# Fitting a helical minibinder to a DUF4238 protein

How do you cover a greasy surface while satisfying the polar groups scattered across it? That is the problem at this helical site on a DUF4238 domain-containing protein from Vibrio vulnificus, where leucines, isoleucines and alanines lie among amides and charges.

Here is the target: MENLKKHYANNLEEEIQSDIESQGDPYLTRLLVGDTSFFENEKNAAHFLNYICMQYLRTKKQHDALVSGTIGKNSEQIIRCANLIRIVFSLKLAANLYANRSDYKLVVAKNNSDIPFITCDQPVVNFLDTRLDSSEETKEFGLYYPISPSLAVFLVKNEIFGSVKEMSFDQLSVEEFNQITLNASYEQVYSSSEKQLRDLASKTKT

And here is our starting binder, whose 67 residues include two helices: DDDDDDDDDSESKKKRKKEILKELKELREEMIDIMVEMAKPDKDEAEEEFDEAAEKALELIEEYLND

A model of the two together, with the target as the first chain:
Amino acid sequence: MENLKKHYANNLEEEIQSDIESQGDPYLTRLLVGDTSFFENEKNAAHFLNYICMQYLRTKKQHDALVSGTIGKNSEQIIRCANLIRIVFSLKLAANLYANRSDYKLVVAKNNSDIPFITCDQPVVNFLDTRLDSSEETKEFGLYYPISPSLAVFLVKNEIFGSVKEMSFDQLSVEEFNQITLNASYEQVYSSSEKQLRDLASKTKT
Amino acid sequence: DDDDDDDDDSESKKKRKKEILKELKELREEMIDIMVEMAKPDKDEAEEEFDEAAEKALELIEEYLND
């Protein structure tokens, strides 16, 4: 709690990020009860796409890709302002997704197992990303966003997962996506289960 | 409350930075509205408006960093 007080004291740039996160809260609340109907509304879809793109570009992998991709500018200045530049690039990515919105769907995955979904400090992951080098262009795009121990959200092209808006994940599927979250994590992994955290820690030694 | 009330020496710079952040928030909402128009049949004007707004956002960011 003392560390949280220190973090709150120092960053005007975080005010914009906090505002974006607050604008996402109503959509997350609806998703938590399995309601994806907001995505059928033009303005709500555009807002949600901007929100999820902002969360996706916050990850260290995507931050590094953004910085390395801004060639021809003063790179030191670009690194210093990456948080603010991310606002513009998240809107550009969201605009591209919105223009192709008929090709995409929002799918809710419910956890039908005893193993909770985990999260990390890299909240939204392109789970279809096969790039070996962050300097390459993204060829496959599908977003995975675990939002509670019992529920995750996917933004994917229509051919992915078949013709559904809701899925039920068994234990093997939850473990597969928990591994994706673990691989994407930078410093911190979060779980509702202390036992799960200990099990994950012991397995990463091999 | 993230503002530093003790910084009298650069008060005008802090005021301008707060104004730029407010303008960026407003530009973001404008760009979301334009984004919806870009998906409609008469999209060329909206695409130009979106690009102009993106350029203005980058200029504001450069000004934010310049001080």

Every structure and binding effect you will meet comes from a prediction model, not from the bench. A script chooses the substitutions and applies them to the best design so far, the baseline. Substituted residues are always the binder's, and the partners they touch are the target's.

## R28→N + F50→R

R28, on helix 1, lies against I20 and L91 and hydrogen-bonds to Q23 and N50. F50, on helix 2, touches L91, K92 and A95. The predicted effect on binding is strongly unfavorable. The model cannot place the binder reliably, plausibly because we lose both a long polar reach and an aromatic face.

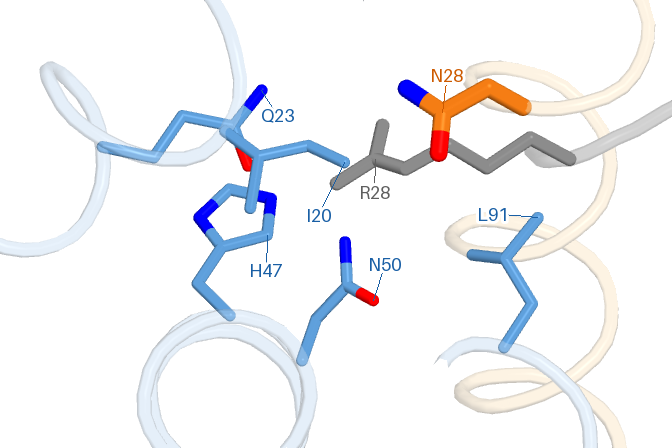
R28→N near target I20, Q23, H47, N50 and L91, with the old side chain gray, the new one orange and target residues blue. Dashes in these pictures mark polar contacts in a single prediction; some don't hold up in repeat predictions, and the text doesn't count them.

## I61→L + E62→D

On helix 2, I61 meets C81, L84 and I85, while E62 has no steady partner. This pair makes a much poorer predicted binder. L61 retains only L84, suggesting that the position of the side-chain branch matters.

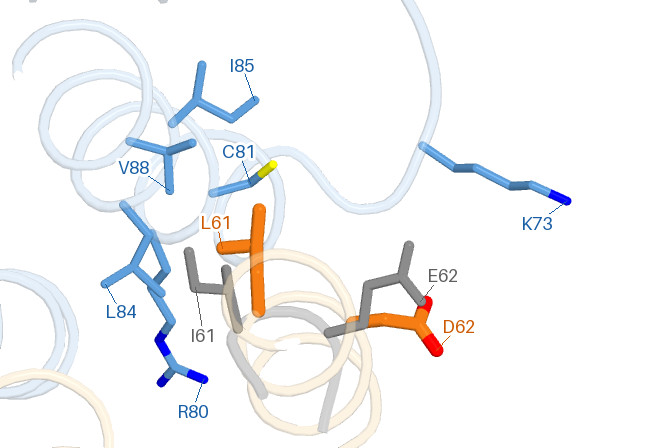
I61→L + E62→D near target K73, R80, C81, L84, I85 and V88.

## L58→W + L65→G

On the same helix, L58 touches V88 and L65 touches C81. Predicted affinity is higher, and this variant becomes the baseline. W58 spans I85, V88 and F89, while the G65 backbone hydrogen-bonds to R80. Elsewhere, binder K25 gains a salt bridge to D19. The broad indole probably covers the hydrophobic patch better, though we cannot divide the credit.

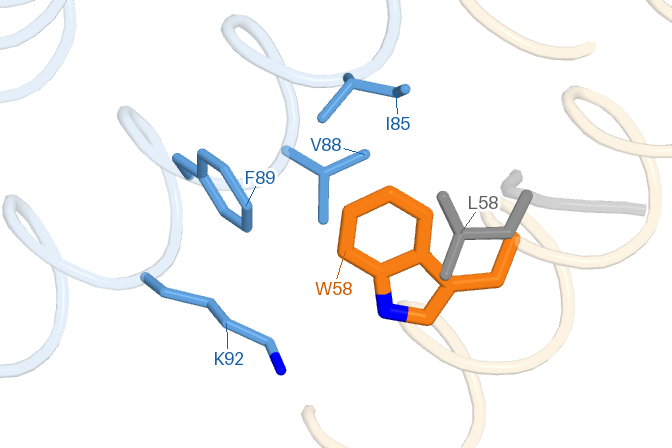
L58→W near target I85, V88, F89 and K92.

## R28→Y + K40→D

R28 links the hydrophobic I20 and L91 with the polar Q23 and N50; K40, in a loop, just grazes E42. Modelled binding deteriorates sharply. The binder shifts, and Y28 settles among L12, I16, I87, V88 and L91, hydrogen-bonding to the L84 backbone. These contacts apparently cannot replace the arginine's bonds and the lost K25 salt bridge.

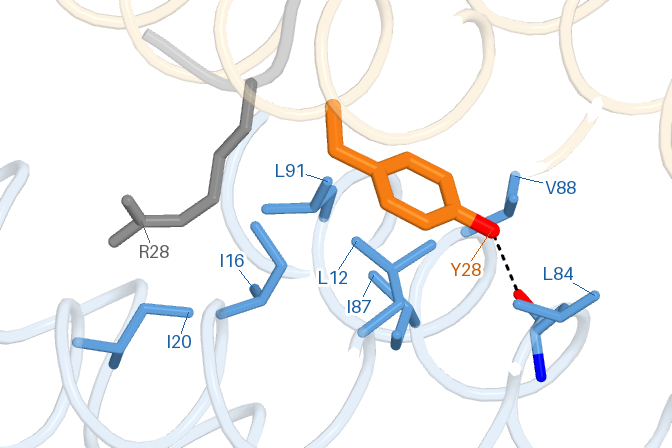
R28→Y near target L12, I16, I20, L84, I87, V88 and L91.

## E29→N + M31→R

On helix 1, E29 hydrogen-bonds to Q23 and M31 rests on L91. Swapping in this pair is expected to leave a far weaker binder. N29 hardly reaches Q23, and binder R28 loses its bond to N50. R31 still touches L91, but a charge beside that leucine may be costly.

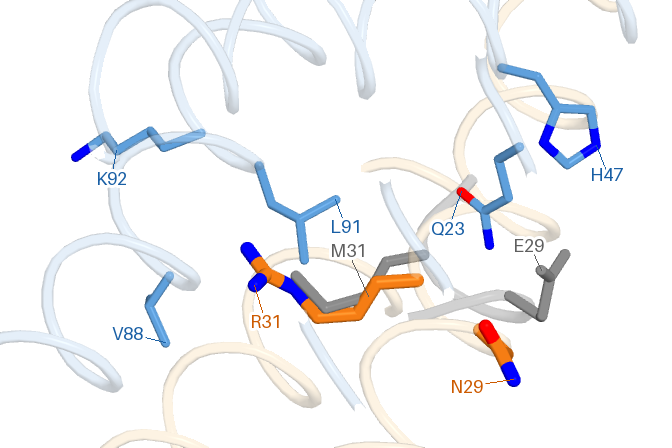
E29→N + M31→R near target Q23, H47, V88, L91 and K92.

## K18→R + M38→I + A39→L

Along helix 1, K18 has no lasting contact, M38 touches A95, and A39 touches Y98. The computed verdict is strongly unfavorable. No dependable arrangement emerges, so crowding of Y98 by the larger leucine is only a guess.

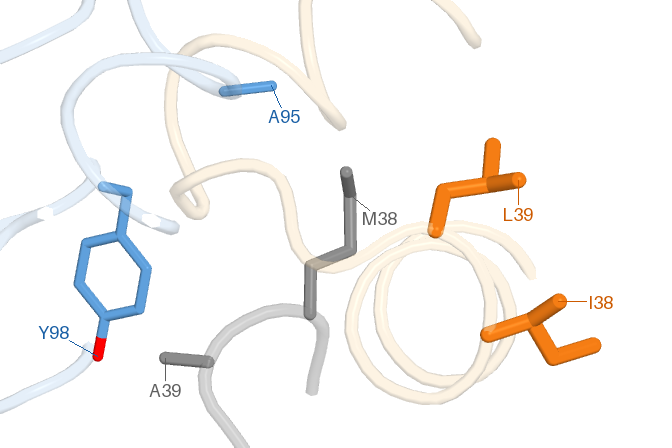
M38→I + A39→L laid onto the earlier design's pose, near target A95 and Y98.

## R28→M + K40→L

Again we replace R28, with its bonds to Q23 and N50, and K40, which brushes E42. Relative to the baseline, the model sees a much poorer binder. M28 finds L12, I16, I87 and L91 in a shifted pose, and L40 finds no steady partner. Methionine has length but lacks arginine's hydrogen-bond donors, which may hold the helix in register.

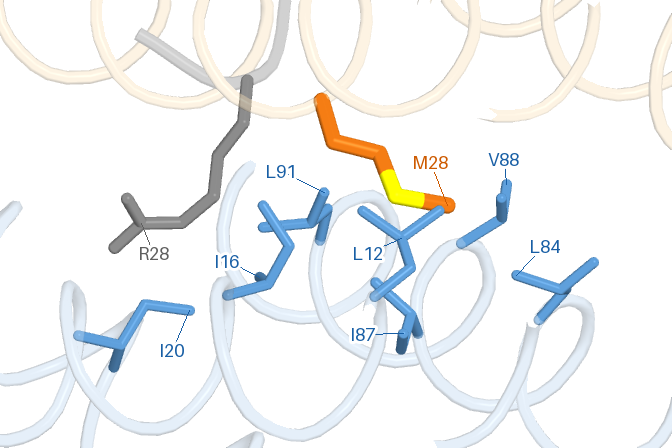
R28→M near target L12, I16, I20, L84, I87, V88 and L91.

## L21→K + F50→Y

L21, on helix 1, nestles against L12 and L84, while F50 covers L91, K92 and A95. Computed affinity is far lower, and the binder's placement is uncertain. Both substitutions bring polar groups to largely nonpolar contacts, so either could be responsible.

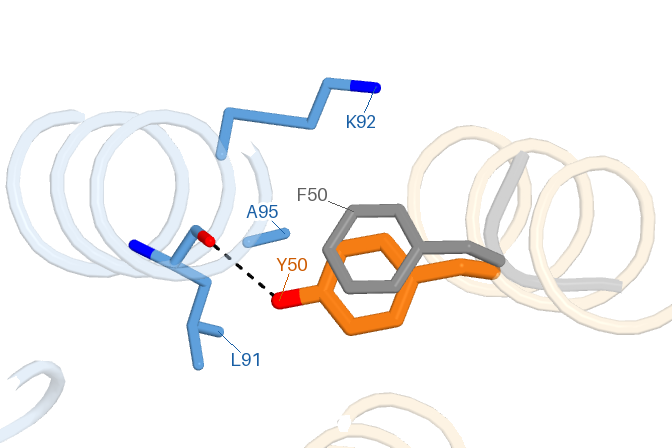
F50→Y near target L91, K92 and A95.

## K25→Q + I32→H + A54→Q

K25 touches I16 and pairs with D19. Further along helix 1, I32 sits among K43, A46, H47 and N50, and on helix 2, A54 skims K92. Predicted binding falls steeply, leaving no trustworthy structure to inspect. Removing a salt bridge and making a packed side chain polar are both plausible causes.

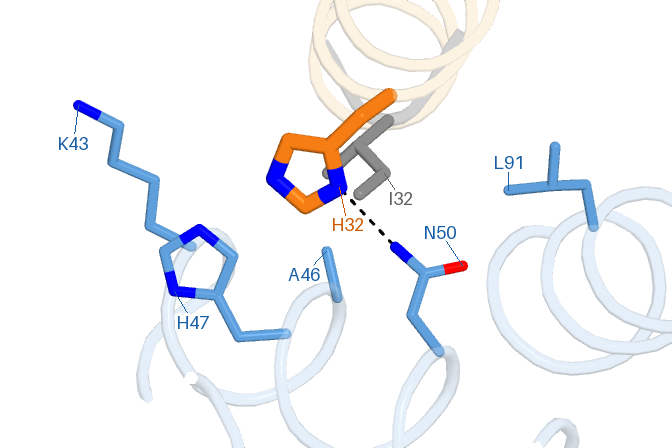
I32→H near target K43, A46, H47, N50 and L91.

## K25→L + M35→W + E62→L

K25 holds I16 and D19, while M35, also on helix 1, touches A46, A94, A95 and Y98. E62 now has a backbone hydrogen bond with Q77. These swaps leave a much weaker binder in the prediction. W35 adds N50 and L91, and L62 keeps its bond and leans on Q77. But L25 retains only I16, and binder M38 and A39 lose their partners. Perhaps the indole props the helix away, compounding the missing charge.

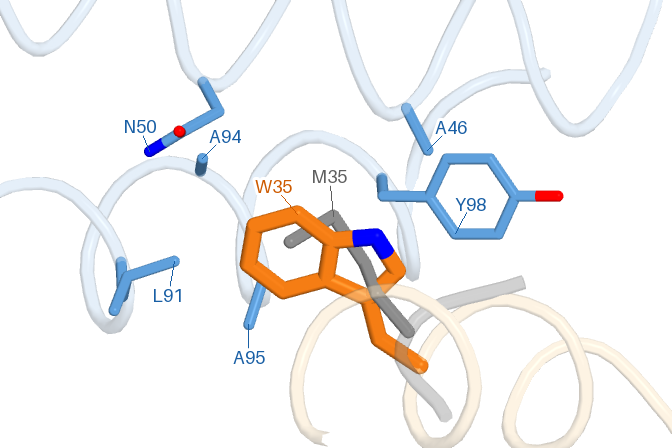
M35→W near target A46, N50, L91, A94, A95 and Y98.

## D8→E + L21→I + A39→G

D8, in a loop, has no regular partner; L21 touches L12 and L84, and A39 touches Y98. The model's call is strongly unfavorable. The binder moves, none of the new residues makes steady contact, and the links from K25 to D19 and E29 to Q23 break. Glycine may loosen the helix as well as removing a methyl group, but this variant does not isolate it.

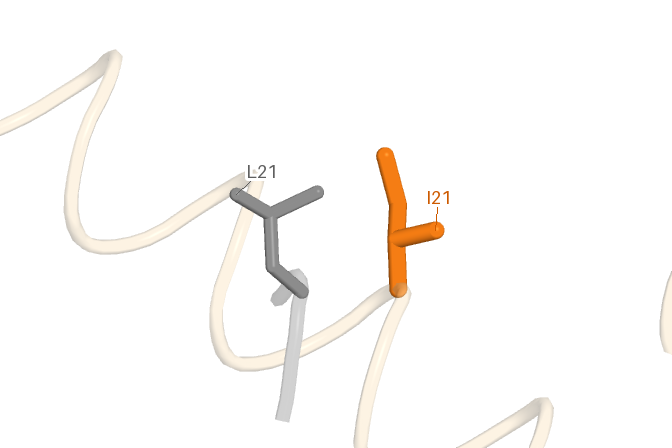
L21→I with the old binder laid onto the new pose and no target residue close enough to draw.

## D5→L + I61→L + G65→S

D5 is a loop residue without stable contacts. I61 touches C81, L84 and I85, and the G65 backbone bonds to R80. Together, the substitutions make a poorer predicted binder. S65 keeps that bond and adds Q77, but L61 again misses C81, supporting the idea that isoleucine's shape fits better.

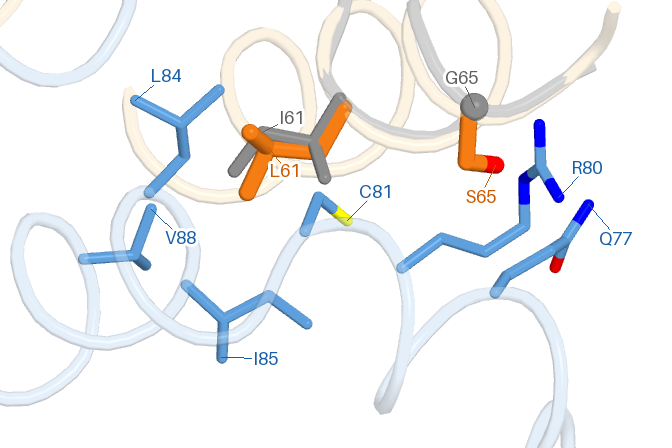
I61→L + G65→S near target Q77, R80, C81, L84, I85 and V88.

## R28→M + Y64→H

R28 engages I20, L91, Q23 and N50, while Y64, on helix 2, lies against E13 and L84. Expected affinity is far below the baseline's. The model settles on no convincing complex. The missing arginine is a recurring suspect, although histidine's smaller, more polar ring may contribute.

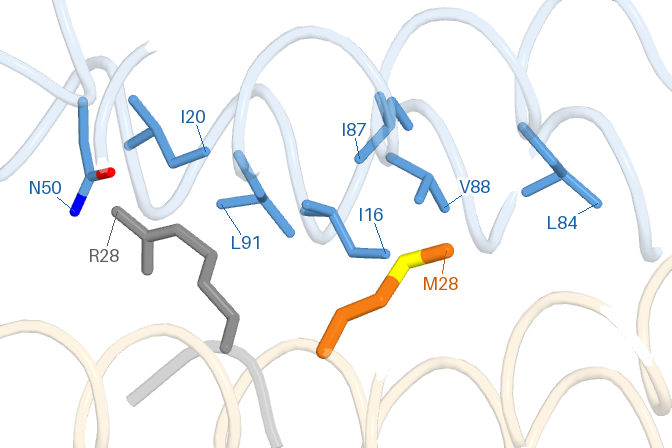
R28→M near target I16, I20, N50, L84, I87, V88 and L91.

## I32→M + N66→S

I32 contacts K43, A46, H47 and N50, and N66, in the terminal loop, hydrogen-bonds to Q77. Computed binding deteriorates badly. M32 trades K43 for L91, and S66 only brushes Q77 and R80. Binder D33 loses its salt bridge to K43, and E29 its bond to Q23, so the cost may lie in the polar contacts.

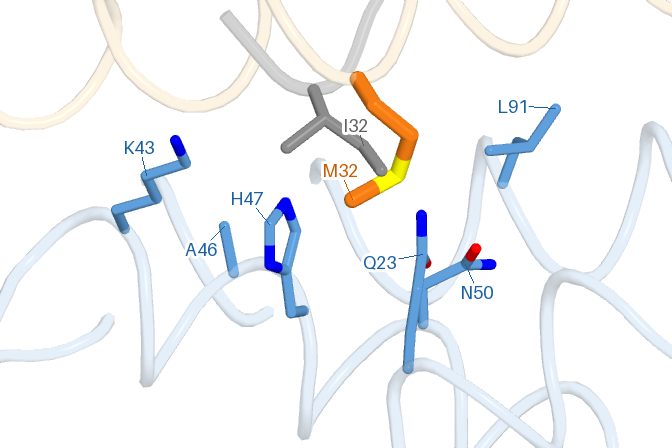
I32→M near target Q23, K43, A46, H47, N50 and L91.

## K18→R + L21→I + M35→I

K18 lacks a steady partner, L21 touches L12 and L84, and M35 touches A46, A94, A95 and Y98. Swapping in all three gives a stronger predicted binder and a new baseline. R18 reaches L12, I21 adds I16, and I35 keeps A94, A95 and Y98. Binder R28 gains I87 and V36 regains Y98, although E29 lets go of Q23 and M38 of A95.

Snugger hydrophobic packing along helix 1 is a reasonable explanation. Notice that K18→R and L21→I each appear in an earlier losing variant: a group's result need not apply to each member.

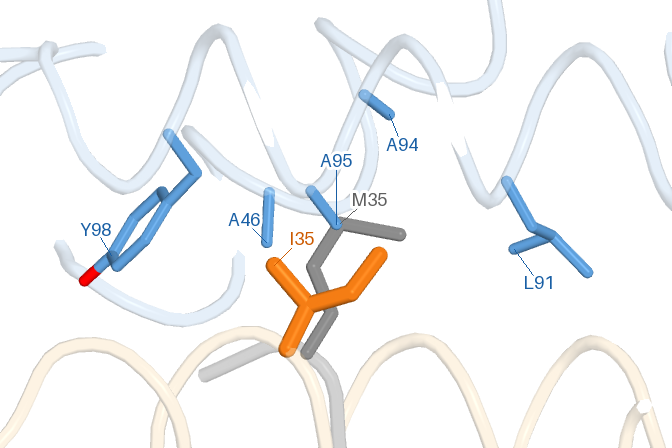
M35→I near target A46, L91, A94, A95 and Y98.

## What this target wants

Our best design carries K18→R + L21→I + M35→I + L58→W + L65→G. Its predicted binding is far better than the start's, and its interface is confidently modelled.

Here is its sequence: DDDDDDDDDSESKKKRKREIIKELKELREEMIDIIVEMAKPDKDEAEEEFDEAAEKAWELIEEYGND

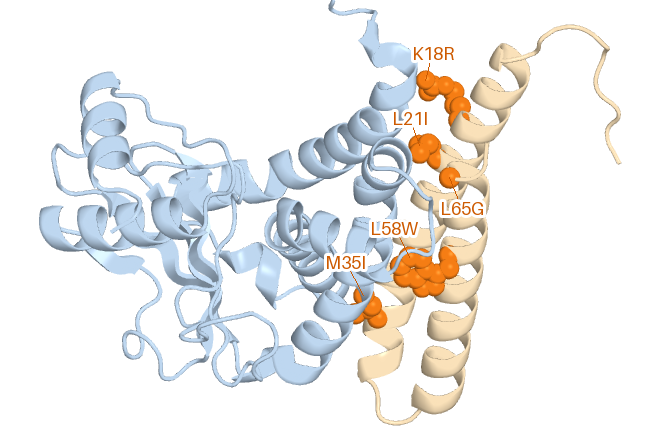
The final complex, with the target pale blue, the binder pale orange and side chains that differ from the start as orange spheres.

On helix 1, the predictions favor arginine at 28, lying along I20, I87 and L91 while bonding to Q23 and N50. Around it they favor aliphatic side chains at 21, 24, 31, 32 and 35, alanine at 39, and salt bridges from K25 and D33 to target D19 and K43. On helix 2, they favor phenylalanine at 50, tryptophan at 58 together with glycine at 65, isoleucine at 61 and tyrosine at 64.

They disfavor variants that replace R28, neutralize K25, put charge at 21, 31 or 50, add bulk at 35, or reshape I32 or I61. Because every variant combines substitutions, these remain inferences, but they point toward closely fitted hydrophobic side chains held in register by a few long polar ones.